Mutating a nanobody against the UPF0102 protein DC011_03305

The target, UPF0102 protein DC011_03305 from the Bacteroidota/Chlorobiota group: MTTKQELGAIGEATAADYLVDKGWTLLEQNYHFEKSEVDLVAYDGFCIVFVEVKTRQSTEFGYPDEGLSDGQLRRIQKAGAAWIYERKMDPSPTRVDLIGIVMDPGSDLPPVIEHLEGVDR

The starting binder, a 125-residue nanobody: QVQLQESGGGLVQAGGSLRLSCAASGRTSSVISMGWFRQAPGKEREFVATILLAIGPPYYTDSVKGRFTISRDNAKNTVYLQMNSLKPDDTAVYYCAASLSRNVTKLTEEAFDYWGQGTQVTVSS

Residues are numbered sequentially along each chain, not by an antibody scheme. All structures and binding outcomes here were computed, and none was measured.

The site centred on a target strand running from Thr25 to Gln29. In the binder's CDR3, Arg102 and Val104 made main-chain hydrogen bonds with the backbone of target Leu26. Arg102 also lay against target Gly23 and Trp24 and hydrogen-bonded to Thr25 and the Gly23 backbone, while binder Asn103, Val104 and Thr105 covered the strand from Leu26 to Glu28. From CDR2, Tyr59 hydrogen-bonded to the backbone of target Leu27, Ile55 rested on target Tyr43, and Pro57 met target Met89. Each round mutated the best design so far, called the working design.

The first round made T105S, and its predicted effect on binding was strongly unfavorable. The threonine had sat against target Leu26, Leu27 and Glu28, and with serine the binder could not be placed reliably. Serine keeps the hydroxyl but lacks the methyl, which suggested that the branched shape or its nonpolar surface mattered. Thr105 stayed.

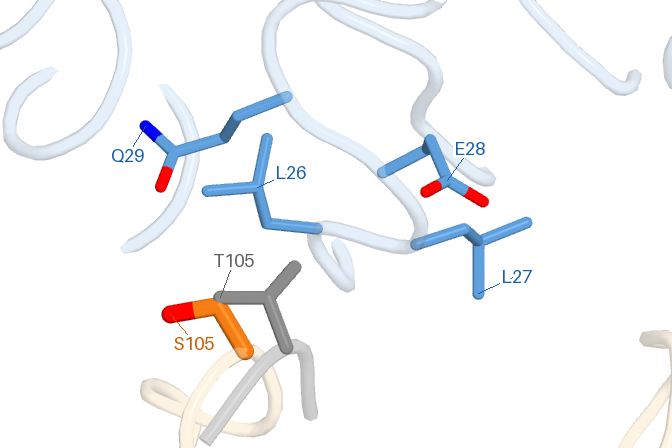
T105S overlaid on the earlier pose, with the old side chain gray, the new one orange, and target Leu26 to Gln29 blue. Dashes in these pictures mark polar contacts in a single prediction; the text goes by what most predictions agree on, which may be fewer bonds.

Applied to the working design, L52I favored binding in the prediction and was carried forward. Binder Leu52 had only grazed target Thr25 and Leu27. Isoleucine grazed just Leu27, but nearby binder Ile55 now settled against that leucine too, so the benefit may have come indirectly, through the seating of CDR2.

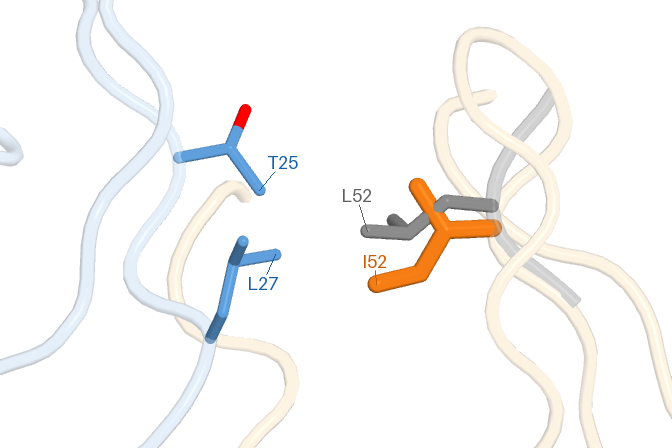
L52I beside target Thr25 and Leu27.

The variant combining R102M, N103Q and V104L was expected to bind far less tightly than the working design and was dropped. The original residues had held the target from Gly23 to Leu27, and no dependable pose remained. Methionine cannot reproduce arginine's side-chain hydrogen bonds, a plausible cause, though the round did not isolate it.

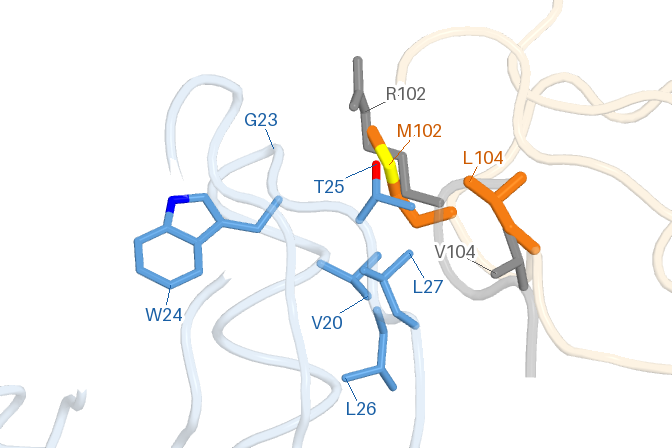
R102M and V104L overlaid on the earlier pose, with target Val20 and Gly23 to Leu27.

Under I52M, Y59D and N103I, predicted affinity went down sharply, and the working design stood. There was no trustworthy complex to inspect. Binder Tyr59 had reached the backbone of target Leu27 and leaned on target Arg87, and aspartate is probably too short to do the same. The changes at binder position 52, near target Leu27, and 103, on target Leu26, could also have contributed.

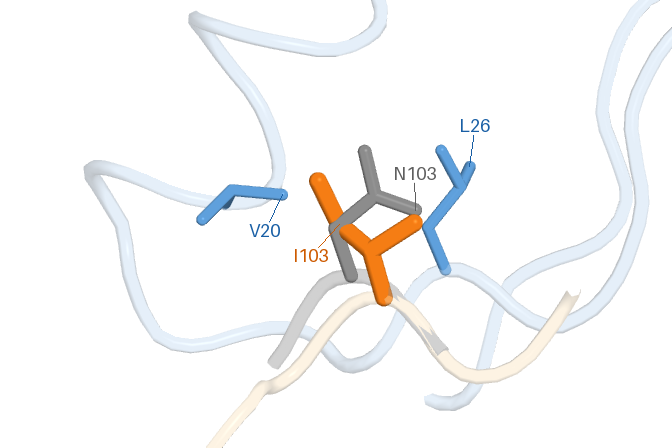
N103I with target Val20 and Leu26.

With I52Y, N103S and V104I introduced, computed affinity fell steeply, and the set was discarded. The replaced residues had lain on or near target Leu26 and Leu27, and the variant found no convincing position. A tyrosine ring might have crowded position 52, but its effect could not be separated from the CDR3 mutations.

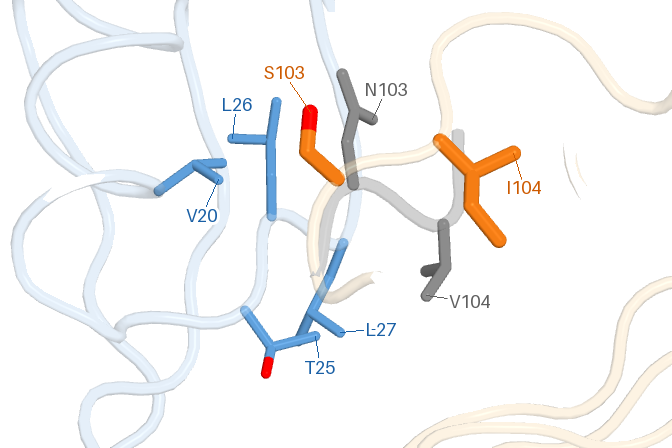
N103S and V104I overlaid on the earlier pose, with target Val20 and Thr25 to Leu27.

Next came I55P, P57R and Y59A, whose modelled effect was strongly unfavorable, so none was kept. The binding mode became uncertain. Binder Ile55 had covered target Leu27 and Tyr43, and Pro57 had touched target Arg87 and Met89. Each substitution had a possible cost: proline constrains the backbone, arginine brings positive charge toward Arg87, and alanine cannot make the tyrosine's hydrogen bond.

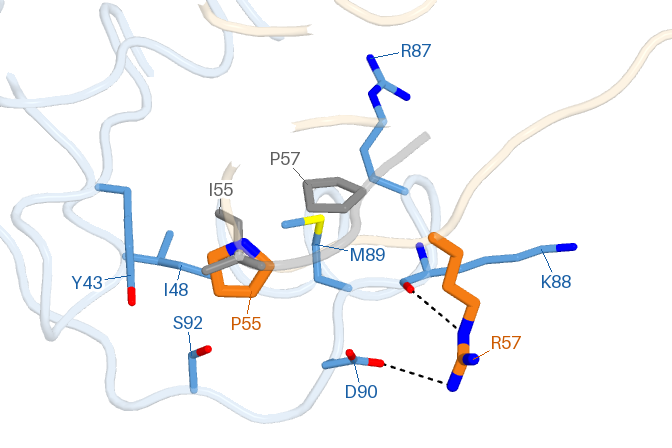
P57R and I55P among target residues including Tyr43, Arg87, Met89 and Asp90.

Applied alone, T105V was predicted to disfavor binding and was set aside. Valine kept the threonine's contacts with target Leu26, Leu27 and Glu28 and even added Gln29, so the contacts did not explain the decline.

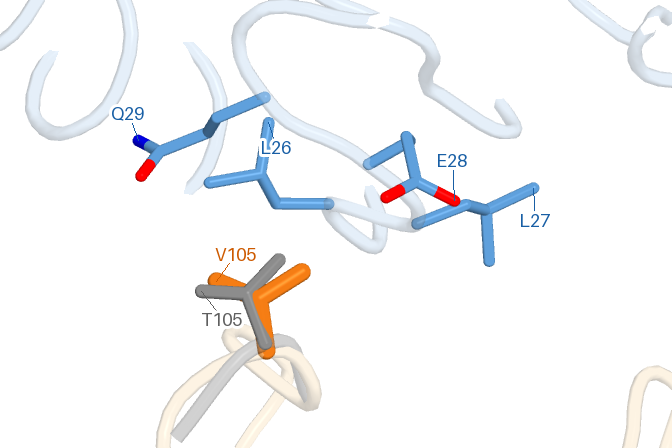
T105V against target Leu26 to Gln29.

The A54R, Y59K and N103R variant was modelled as binding less tightly and was not adopted. Binder Arg103 left target Leu26 for Val20 and a salt bridge with Asp17, binder Val104 picked up target Thr25, and Arg54 merely brushed target Tyr43 and Gly45. Binder Lys59, however, lost the hydrogen bond to target Leu27 and put its positive charge beside target Arg87. Those costs may have outweighed the new salt bridge.

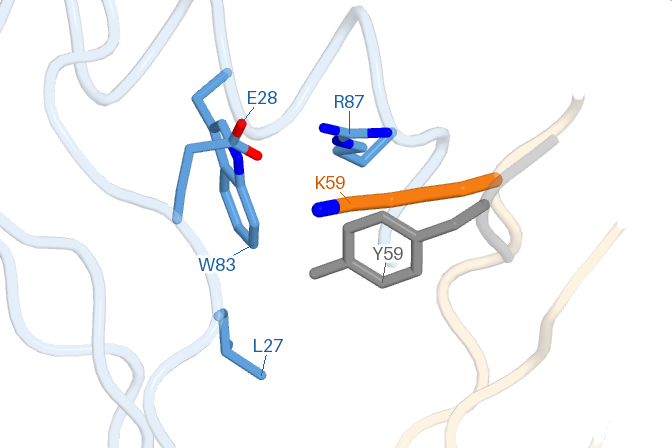
Y59K with target Leu27, Glu28, Trp83 and Arg87.

Under V104S, computed affinity dropped a long way, so the valine stayed. It had bonded to the backbone of target Leu26 while its side chain lay on Leu27, and the serine variant had no reliable pose. Serine could in principle make the same backbone bond, so a nonpolar side chain was probably needed to support that pairing.

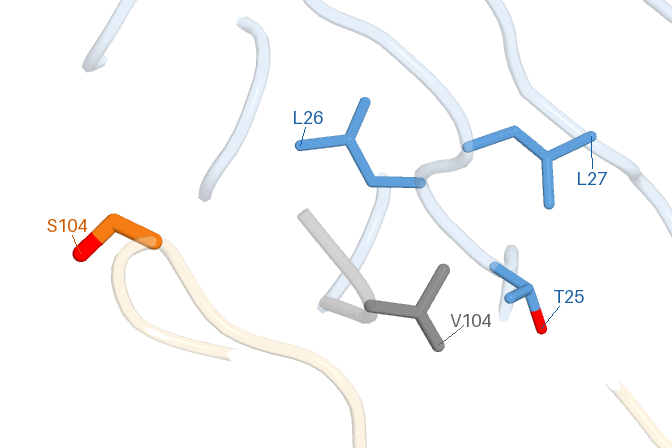
V104S overlaid on the earlier pose, with target Thr25, Leu26 and Leu27.

With P57H, P58Y and R102K introduced, predicted affinity fell, and the working design was unchanged. Binder His57 added contact with target Trp83, and Ile55 gained a backbone hydrogen bond with target Asp90. Binder Tyr58 lay against target Arg87 and Lys88 but lacked the proline's main-chain bond to Arg87, and binder Tyr59 slipped off that arginine. Lys102 gave up the hydrogen bonds to target Gly23 and Thr25. The lost bonds may have tipped the balance, though no single mutation could be blamed.

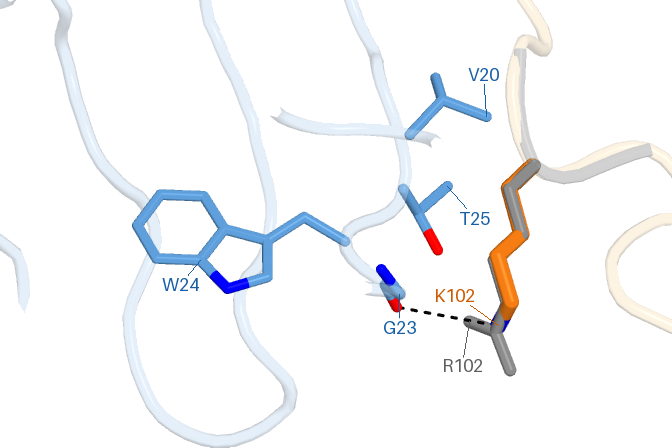
R102K with target Val20, Gly23, Trp24 and Thr25.

The predicted effect of R102S was strongly unfavorable, and it was rejected. Serine retained the backbone pairing with target Leu26 but lost everything arginine had done at Gly23, Trp24 and Thr25. The main chain alone was apparently not enough here.

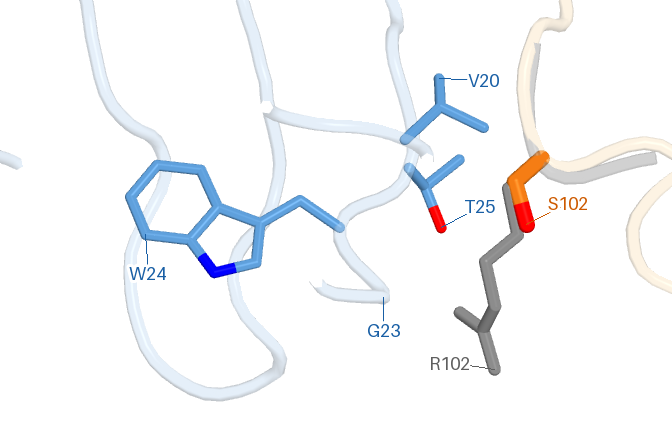
R102S facing target Val20, Gly23, Trp24 and Thr25.

Applied together, P57L, V104L and T105V favored binding in the model, and all three entered the working design. Binder Leu57 kept the proline's contacts with target Arg87 and Met89 and extended to Leu27 and Trp83, a largely nonpolar patch well suited to leucine. Binder Ile55 gained the backbone bond with target Asp90, although Tyr59 lost touch with target Arg87. In CDR3, Leu104 stayed bonded to target Leu26 while its side chain moved from target Leu27 to Thr25, against which binder Arg102 now also rested. Val105 shifted toward target Glu28 and Gln29. Since T105V alone had been unfavorable, the gain probably came from one or both leucines, or from the combination.

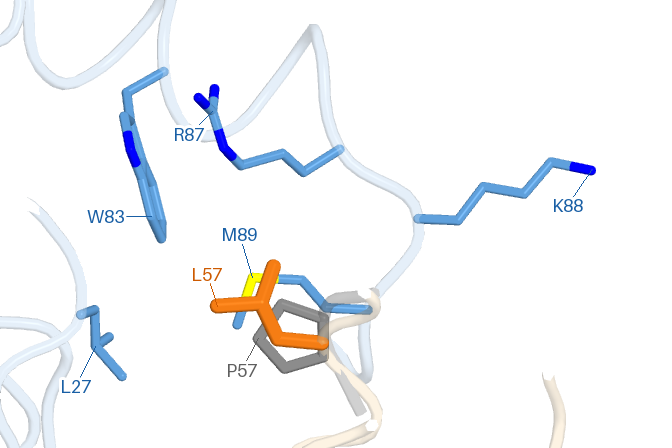
P57L with target Leu27, Trp83, Arg87, Lys88 and Met89.

Taken alone, the G56M variant was expected to bind less tightly, and the glycine was retained. It had skimmed target Lys88, Met89 and Asp90, whereas methionine made no lasting contact. Target Asp90 lost both its backbone bond with binder Ile55 and its salt bridge with Arg72 of the binder's framework. Glycine's small size or backbone freedom probably allowed the two loops to approach closely.

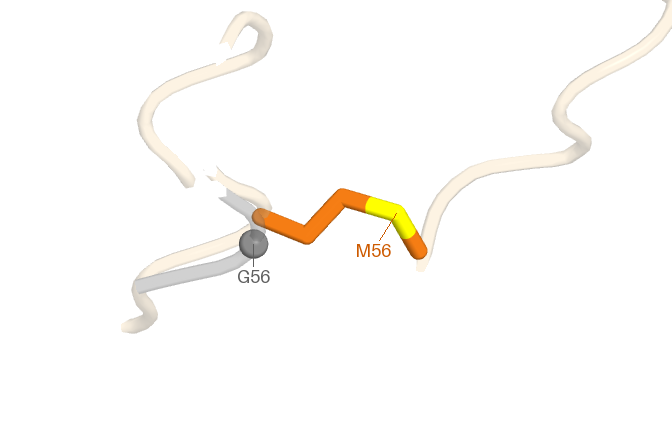
G56M, with no target residue near enough to be drawn.

Under I52V, predicted affinity went up, and valine joined the working design. Both side chains made only glancing contact with target Leu27, so the interface offered no clear reason. A compact, beta-branched residue may simply have supported CDR2 better.

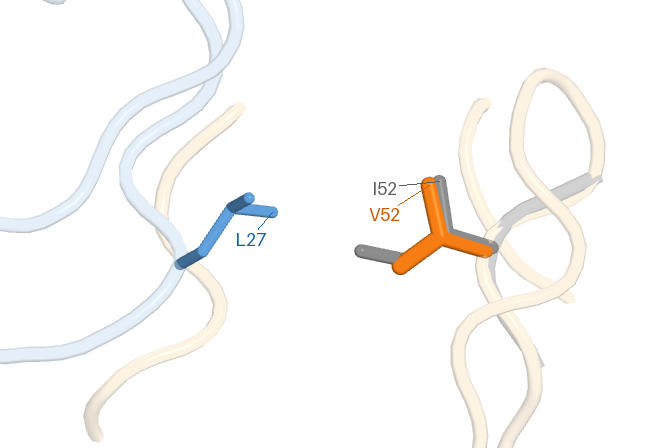
I52V beside target Leu27.

With R102H introduced, computed affinity held about steady, and the working design kept its arginine. Histidine lost target Gly23 and the close fit against Thr25, but preserved the Trp24 contact, the Thr25 hydrogen bond and the backbone pairing with Leu26. Set beside the serine result, this suggested that reaching Trp24 and Thr25 mattered more than a full positive charge.

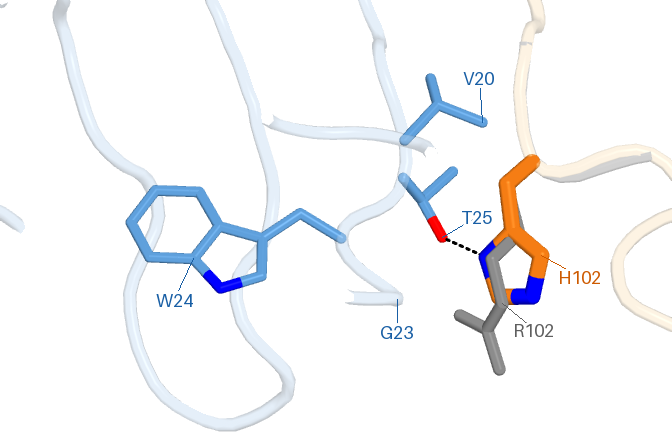
R102H with target Val20, Gly23, Trp24 and Thr25.

The best design overall carried L52V, P57L, V104L and T105V. It was predicted to bind far better than the start, and its interface was modelled with confidence. Its sequence was: QVQLQESGGGLVQAGGSLRLSCAASGRTSSVISMGWFRQAPGKEREFVATIVLAIGLPYYTDSVKGRFTISRDNAKNTVYLQMNSLKPDDTAVYYCAASLSRNLVKLTEEAFDYWGQGTQVTVSS

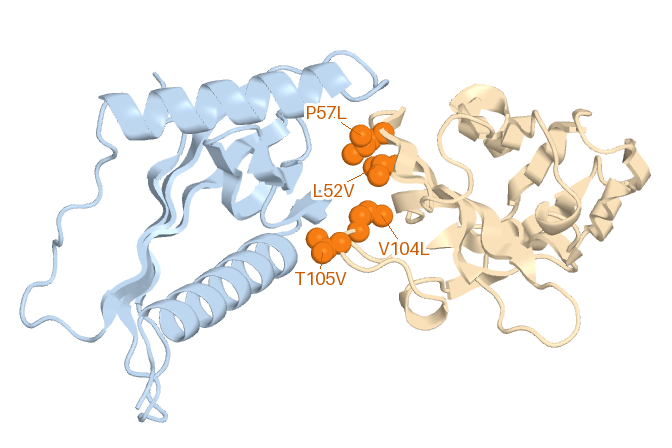
The whole final complex, with the target pale blue, the binder pale orange, and side chains that differ from the start as orange spheres.

For this target, the predictions favored a binder whose CDR3 paired with the backbone of target Leu26 through positions 102 and 104. Position 102 did best with arginine or histidine, able to lie on target Trp24 and hydrogen-bond to Thr25, and position 104 with a nonpolar valine or leucine. Position 105 suited a beta-branched residue, though valine was kept only alongside the two leucine mutations. Binder Asn103 remained on target Leu26 but was never varied alone.

In CDR2, the favored arrangement had a compact valine at 52, glycine at 56, and aliphatic residues at 55 and 57 spanning target Leu27, Tyr43, Trp83 and Met89. Binder Tyr59 bonded to the backbone of target Leu27, while the Ile55 backbone and framework Arg72 held target Asp90. The predictions argued most directly against serine at binder positions 102, 104 or 105 and against bulk at 56. More tentatively, since the evidence came from combined mutations, they discouraged replacing Tyr59 or placing positive charge near target Arg87.